Side-chain changes in an antibody Fv modelled against a Lachnospiraceae protein

The target is an N-terminal domain-containing protein from Lachnospiraceae, possibly represented here by a single domain. The site consists mainly of helices and loops.

Target sequence: MTNTQIIISEAIANGIYTKEEVDAILESGRMIPVHTFQTWKSAGYIVRKGEHAKITTRLWKFTNKKAGEADGDADGEANNHYYLAKAFLFTADQVEKIATA

Starting Fv: VH: QVQLVQSGGEVKKPGASVKVSCKASGYTSTERGISWVRQAPGQGLEWMGWISLRTGLTNYEQKFQGRVTMTTDTSTGTAYMELRSLTSDDTAVYYCARRIYIESLNYVNYEDDVWGQGTTVTVSS VL: DIQLTQSPDSLAVSLGERATINCKSSQSLTKPFYDKPLLAWYQQKPGQPPKLLIYWGSNRFSGVPDRFSGSGSGTDFTLTISSLQAEDVAVYYCQQQNYDSRTFGGGTKVDIK

Modelled complex:
């Protein structure tokens, strides 16, 4: 199950979008505008003060850290893999574009 | 196996309209959109817009806004493109293409995977 | 809005040799929330409709031979045919895939030398 599929499922289940609204967004060539704080920030948006996540779920994250993360492994080998991590999702109506200086 | 079948070629006078049809052959696709692309003689490809076969939503290239209307008949799975106020600059082959959903881990896009044979529209005075 | 400039306009390449086609965008094709550029490559053989080769800058579409490869980022993109075959004689188009528009480059004609 991809992150896109997880976000779609959660957006419908939480009443953020109907299936028809999701279909329209995807058919326009756009992503569903439901992202983590860091994903919004990377795209040039910031969550407005006082807003709270509309969805709490788990999304796939990439890491090259070793399993168990408490690192006692001195081998130095990178361990590239994906794992499910807790994610807090915000909708487009909760964010604003970061002003450029 | 799946093919898009377009209506036959047409000759039009300046100021007229043309309506080109595009229907899936083989089986009905209800989850896809149709893109429209034209190509004038000896020229490159020009994207005109797309329509959803499911929702009827449209997106037109700015150049064609106000002159183009894309529609669908969901009962037959047929898409239509109507271009109004024709000039000789509209002489071209008009293609339809099926939009497919392509997904990665984090995002999606639509690509045109199956193309119709093309419909030649000639506008002459 | 986004202009795509392909170069060269045409090239002739000997059978089995490498063909290189360039596409330059007037704006970055890196889009918010996408980790791959929104650029595709299409092939149009004489007398035929276009055929999708590459999407997201470098991903080969299903059934496309591995001699076709796409690369590049930002504004500069390349389609490479590593060993040209006779059936590769065609015009090649890049396409940018912005949210509200999809424009093509002017095309690059590839012939056998």
């Amino acid at each position: 199950m991809t992150n896109t599929q997880i976000i779609i499922s959660e957006a419908i289940a939480n009443g953020i979008y109907t299936k028809e609204e999701v279909d329209a967004i995807l058919e326009s060539g756009r992503m569903i505008p439901v992202h983590t704080f860091q994903t919004w920030k990377s795209a040039g948006y910031i969550v407005r003060k006082g807003e709270h996540a509309k969805i709490t779920t788990r999304l796939w994250k990439f890491t090259n850290k070793k399993a168990g993360e408490a690192d006692g492994d001195a081998d130095g080998e990178a361990n590239n893999h994906y794992y499910l991590a807790k994610a807090f999702l915000f909708t487009a109506d909760q964010v604003e574009k970061i002003a450029t200086a | 196996q799946v093919q898009l079948v377009q209506s036959g070629g047409e000759v039009k006078k300046p100021g007229a309209s043309v309506k080109v049809s595009c229907k899936a052959s083989g089986y009905t696709s209800t989850e896809r959109g149709i893109s429209w692309v034209r190509q004038a003689p000896g020229q490159g490809l020009e994207w005109m817009g797309w329509i959803s076969l499911r929702t009827g939503l449209t997106n037109y290239e700015q150049k064609f806004q106000g002159r183009v209307t894309m529609t669908t008949d969901t009962s037959t799975g047929t898409a239509y493109m109507e271009l109004r106020s024709l000039t000789s600059d509209d002489t071209a082959v008009y293609y339809c293409a099926r939009r497919i959903y392509i997904e990665s881990l984090n995002y999606v896009n639509y690509e045109d995977d199956v193309w119709g044979q093309g419909t030649t529209v000639t506008v002459s005075s | 809005d986004i202009q795509l400039t392909q170069s060269p306009d045409s090239l002739a390449v000997s059978l089995g040799e490498r063909a290189t086609i360039n596409c330059k965008s007037s704006q970055s094709l890196t889009k918010p929330f996408y980790d791959k550029p929104l650029l595709a490559w299409y092939q149009q053989k004489p007398g035929q409709p276009p055929k999708l080769l590459i999407y997201w800058g470098s991903n080969r579409f299903s059934g496309v031979p591995d001699r076709f490869s796409g690369s590049g980022s930002g504004t500069d993109f390349t389609l490479t045919i590593s060993s040209l075959q006779a059936e590769d004689v065609a015009v090649y188009y890049c396409q940018q895939q912005n949210y509200d528009s999809r424009t093509f480059g002017g095309g690059t004609k590839v012939d056998i030398k």

Numbering is sequential along each chain. Binder residues are marked VH or VL, and unmarked residues belong to the target. Initially, VH CDR-H2 faces the helix bearing D23 and E27, CDR-H3 reaches the target's N-terminus, and VL lies against R30, M31 and W40. All structures and binding outcomes are computed, not measured. The parent is the best design at each step.

1. Changing VH R to K at position 99, E to D at 103 and Y to F at 107 seems to hurt predicted binding. In the parent's CDR-H3, VH R99 grazes E27, VH E103 rests on Q5, and VH Y107 meets M31 and bonds to T4 through its backbone. The variant has no reliable pose, so the cause is unresolved. The parent stays.

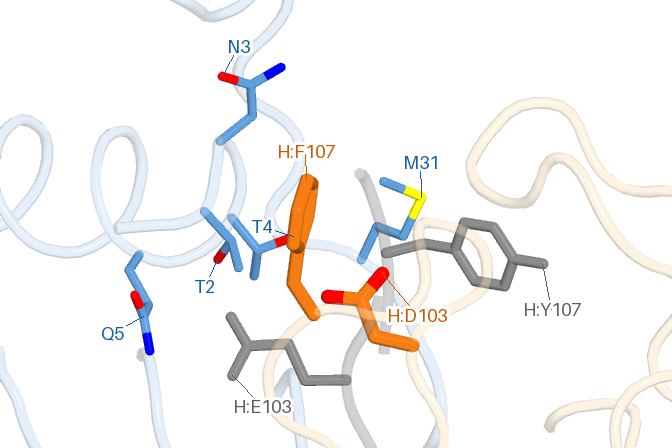
VH Y107F and E103D overlaid on the parent's pose near T4, Q5 and M31, with old side chains gray, new ones orange and target residues blue. These views use one predicted model apiece and draw its polar contacts as dashes; the discussion ignores those that don't recur across predictions.

2. For VH S to G at position 52 with Y to I at 101, the computed call is better. Position 52 loses its hydrogen bond to E27, position 101 leaves L26, and CDR-H3 loses backbone bonds to T4. However, VH R32 and VH R54 now lie against E27, the latter adding a backbone hydrogen bond. Glycine may let this glutamate settle closer, although neither change is isolated. Both carry forward.

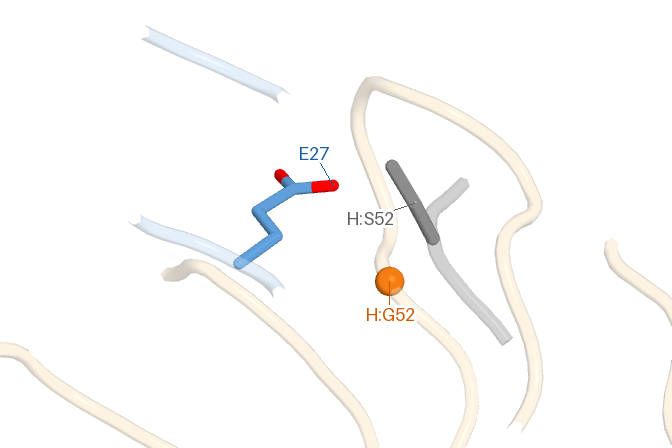
VH S52G beside E27.

3. VH T to L at position 55 with VL N to Y at 98 is predicted to strongly disfavor complex formation. VH T55, in CDR-H2, sits against D23, A24 and E27 and hydrogen-bonds to E27, whereas VL N98 has no persistent contact. No dependable pose remains. Losing the threonine hydroxyl is a plausible cause, but the tyrosine may contribute. Neither is kept.

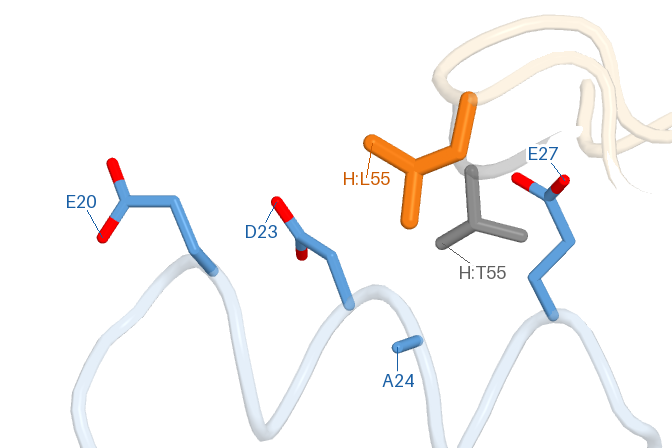
VH T55L near E20, D23, A24 and E27.

4. The variant with VH Y to E at position 110 is classed as sharply affinity-reducing in the model. This CDR-H3 tyrosine covers L26 and G29 and hydrogen-bonds to the L26 backbone. With glutamate, the Fv cannot be placed confidently, probably because a negative charge suits neither that nonpolar patch nor nearby E27. Tyrosine stays.

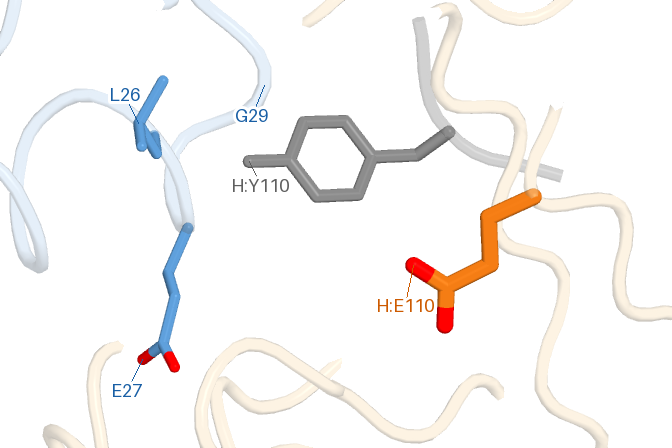
VH Y110E on the parent's pose, with L26, E27 and G29.

5. With VH T to D at position 55, the binder is expected to fall far below the parent. Threonine's contacts with D23, A24 and E27 give way to an uncertain pose. Aspartate is similar in size, but likely replaces a hydrogen-bond donor with a charge that D23 and E27 repel. It is discarded.

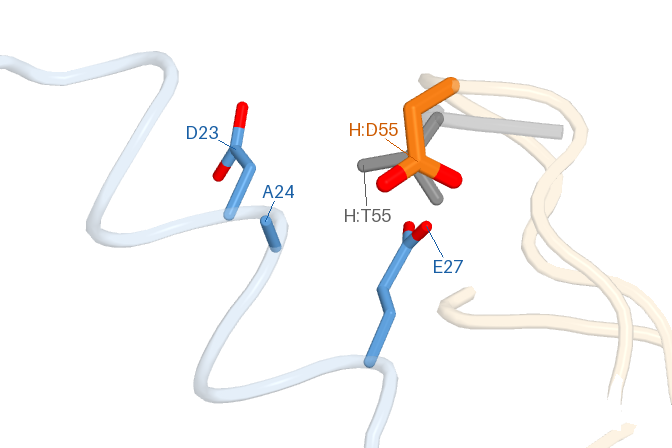
VH T55D on the parent's pose, with D23, A24 and E27.

6. Changing VH S to L at position 104 and VL D to Y at 100 seems to hurt modelled binding badly. VH S104 only brushes T2, while VL D100, in CDR-L3, forms a salt bridge with R30. The variant has no trustworthy pose. Tyrosine cannot supply that charge pairing, though the bulkier leucine may also matter. Both are dropped.

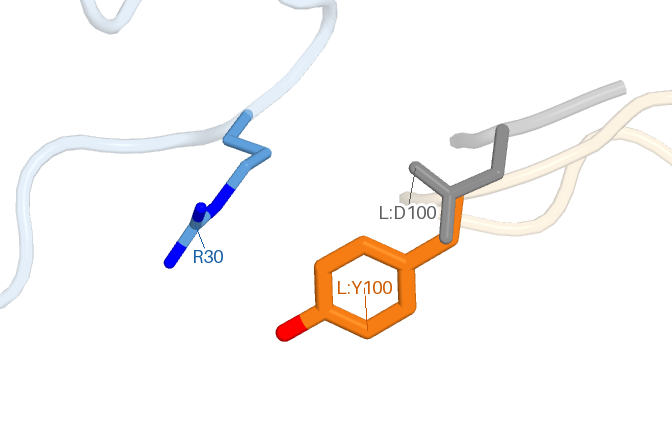
VL D100Y beside R30.

7. For VH N to D at position 106, the computed call is little difference. Both residues hydrogen-bond to N3, presumably because each offers an acceptor oxygen at the same reach. The parent is retained.

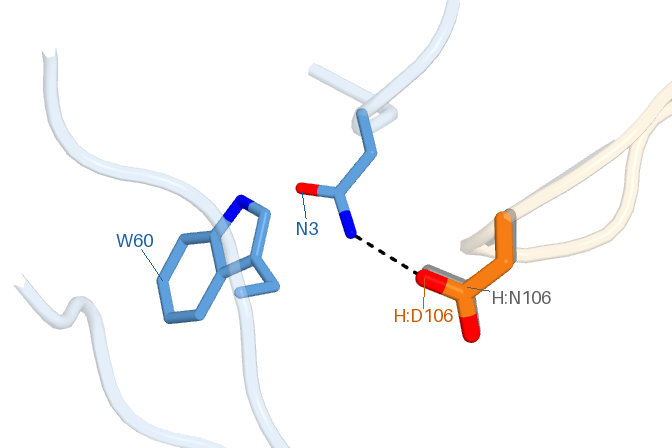
VH N106D near N3 and W60.

8. VH R to K at position 99, alone, leaves predicted complex formation essentially unaffected. Arginine hydrogen-bonds to the E27 backbone, whereas lysine only skims E27, and VH W50 loses its packing there. The preserved positive charge may suffice. This points toward the other changes in variant 1, although that parent differed. Arginine stays.

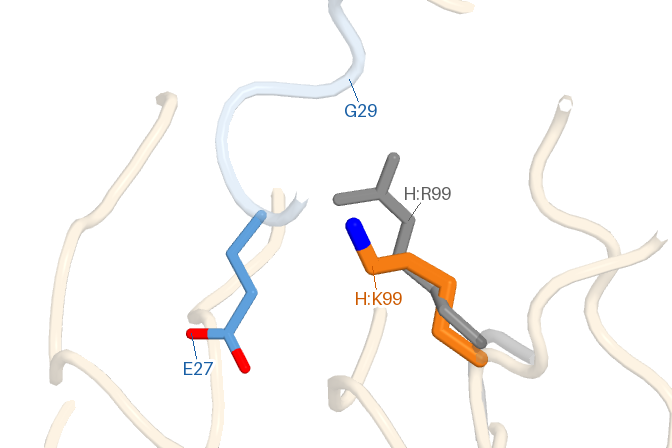
VH R99K near E27 and G29.

9. The variant with VH T to F at position 55, R to P at 99 and L to W at 105 is classed as strongly affinity-reducing by prediction. In the parent, VH T55 and VH R99 bond to E27, while VH L105 pairs its backbone with N3 and nestles against W60 and Y82. No convincing pose emerges. Lost donors, proline's rigidity or crowding by tryptophan could each be responsible. None is kept.

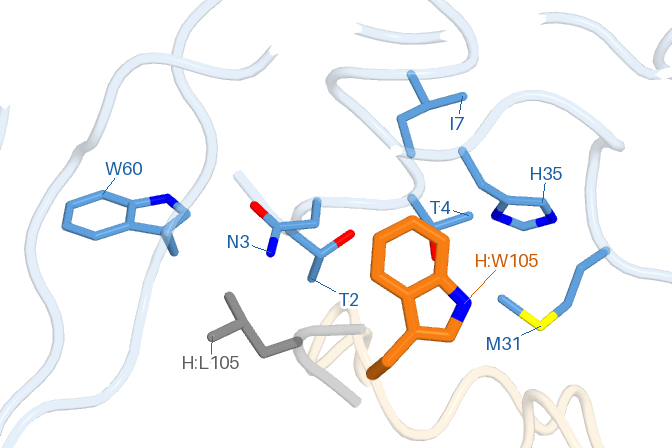
VH L105W on the parent's pose, with surrounding residues including N3, M31 and W60.

10. With VH S to T at position 104, VH Y to I at 110 and VL Y to F at 34, the binder is predicted to outbind the parent. Position 104 still brushes T2, and VL 34 loosens its contact with M31. VH I110 keeps G29 but gives up L26, which VH I101 now covers, and VL K31 gains a hydrogen bond to the G29 backbone. The smaller, uncharged isoleucine may allow this repacking, but credit belongs to the set. All three carry forward.

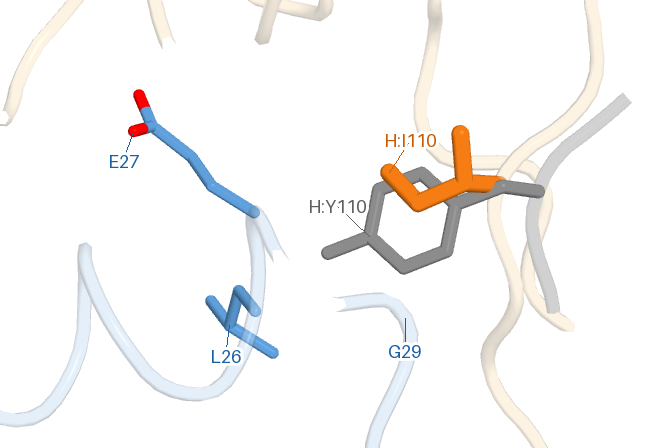
VH Y110I near L26, E27 and G29.

11. Changing VH I to H at position 101 and Y to L at 107 seems to hurt computed binding. Histidine makes only marginal contact with L26, and position 107 loses its light touch on T4. VH I110 gains packing on E27, but the salt bridges from VH R32 and VH R54 to D23 disappear, as does the VH E103 bond to Q5. A polar ring may suit L26 poorly, though the changes are confounded. The parent stays.

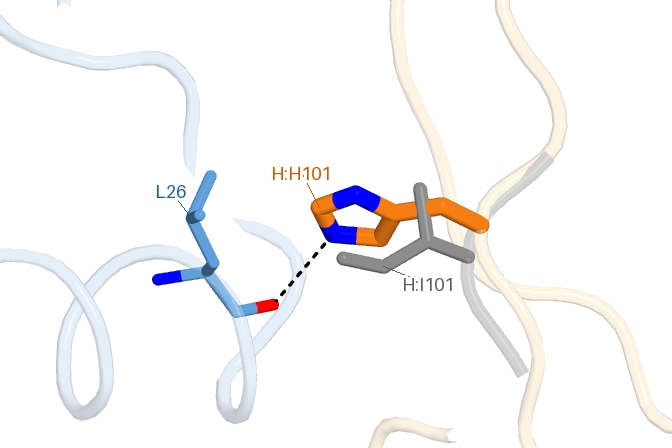
VH I101H beside L26.

12. For VH R to Q at position 32, VH L to T at 53 and VL P to R at 32, the predicted call is much worse. VH R32, in CDR-H1, pairs with D23 and lies across L26 and E27. VH L53 and VL P32 merely graze E27 and M31, respectively. The variant's pose is unreliable. Removing a positive charge from the acidic helix is a likely, though unisolated, cause. All are dropped.

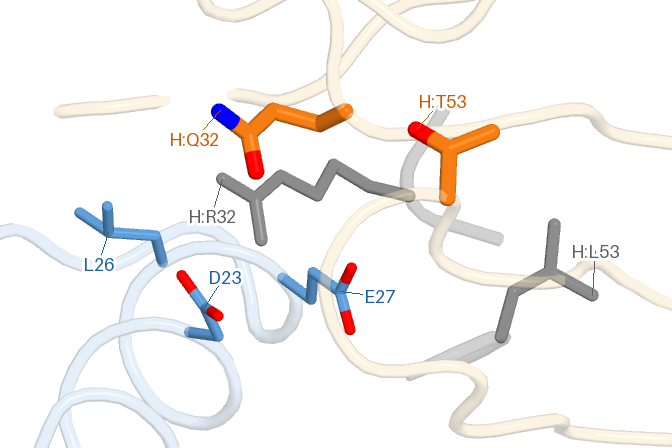
VH R32Q and L53T near D23, L26 and E27.

13. VH E to S at position 31, R to H at 99 and I to H at 101 together are expected to greatly disfavor complex formation. VH E31 has no lasting contact, VH R99 bonds to the E27 backbone, and VH I101 rests on L26. No confident placement results. Shorter and mostly neutral, histidine may replace arginine poorly, and VH H101 recurs from variant 11. The parent stays.

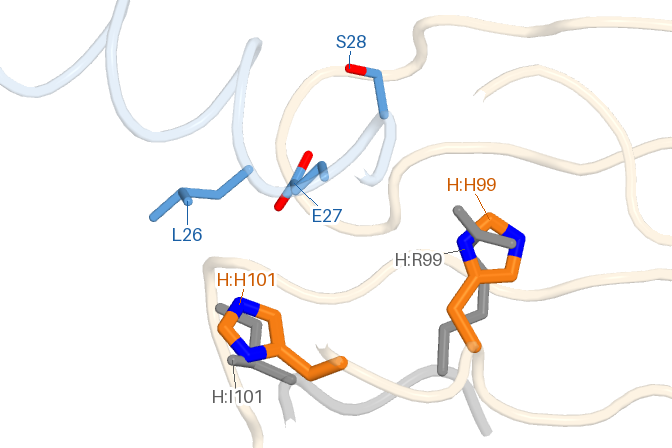
VH R99H and I101H on the parent's pose, with L26, E27 and S28.

14. The variant with only VH E to S at position 31 is classed as affinity-enhancing in the model. Neither residue touches the target consistently, so contacts do not explain the gain, though less negative charge may ease approach to the acidic helix. The result implicates one or both histidines in variant 13. Serine carries forward.

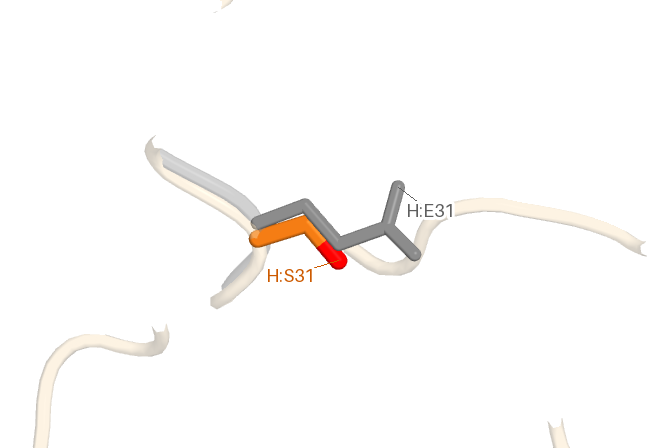
VH E31S, with no target residue close enough to be drawn.

15. With VH T to L at position 55 alone, the binder is predicted to underperform the parent. Leucine lies against E20, D23 and A24, but loses threonine's packing and hydrogen bonding with E27. Nonpolar contact apparently cannot replace these interactions. The penalty is milder than in variant 3, which had another parent and an additional change. Threonine stays.

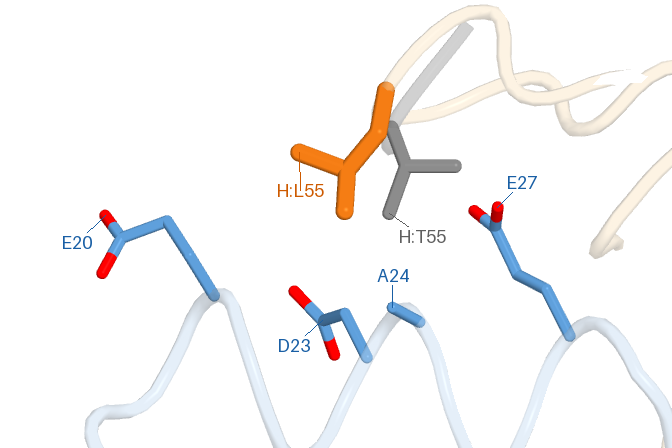
VH T55L near E20, D23, A24 and E27.

16. Changing VH N to T at position 109 seems to do little to predicted binding. A faint contact with G29 vanishes. Packing appears for VH Y107 on M31, VH V108 on T4 and VL F33 on Y45, while VH L105 leaves T2, VL K31 loses its G29 bond and VL F33 leaves M31. These shifts may cancel. The parent stays.

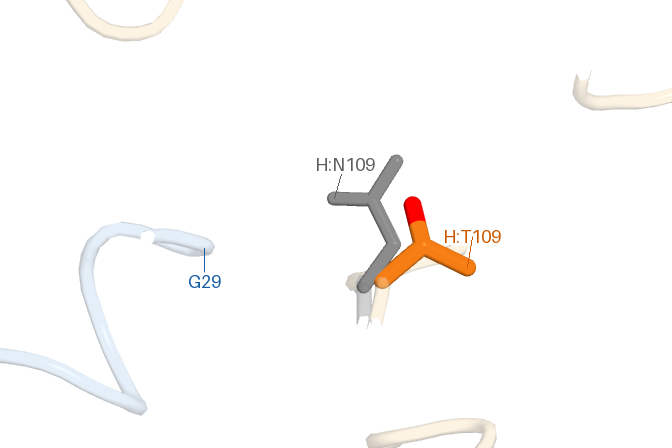
VH N109T beside G29.

The best design is variant 14, carrying VH E31S, S52G, Y101I, S104T and Y110I with VL Y34F. It is predicted to bind far better than the starting Fv, and its modelled interface is moderately confident.

Final Fv: VH: QVQLVQSGGEVKKPGASVKVSCKASGYTSTSRGISWVRQAPGQGLEWMGWIGLRTGLTNYEQKFQGRVTMTTDTSTGTAYMELRSLTSDDTAVYYCARRIIIETLNYVNIEDDVWGQGTTVTVSS VL: DIQLTQSPDSLAVSLGERATINCKSSQSLTKPFFDKPLLAWYQQKPGQPPKLLIYWGSNRFSGVPDRFSGSGSGTDFTLTISSLQAEDVAVYYCQQQNYDSRTFGGGTKVDIK

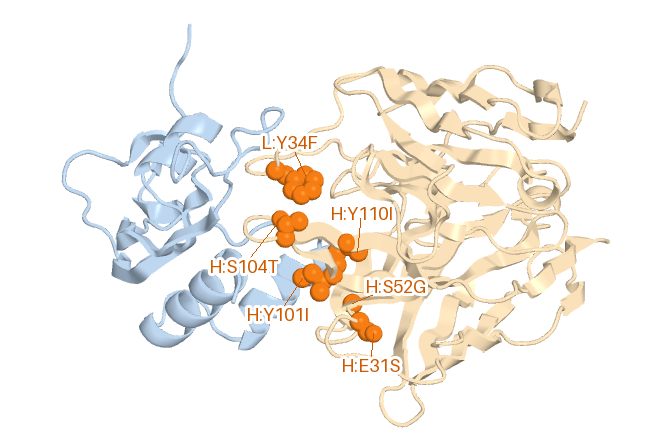
The final complex, with the target pale blue, the binder pale orange and side chains that differ from the start as orange spheres.

The predictions favor positive charge and hydrogen-bond donors facing D23 and E27: arginine at VH 32 and 54, arginine or lysine at VH 99, and, most clearly, threonine at VH 55. They also favor neutral serine at VH 31 and, as parts of combined changes, glycine at VH 52 and isoleucines at VH 101 and 110 over L26 and G29.

Elsewhere, the modelled interface rests on VH L105 against W60 and Y82, aromatic VL F33 against M31 and W40, and acidic VL D100 opposite R30, though none is tested alone. VH 106 accepts asparagine or aspartate beside N3.

The predictions disfavor acidic residues at VH 55 or 110 and large hydrophobic ones at VH 55. Less certainly, they argue against histidine at VH 99 or 101 and against removing the charges that pair with D23 and R30.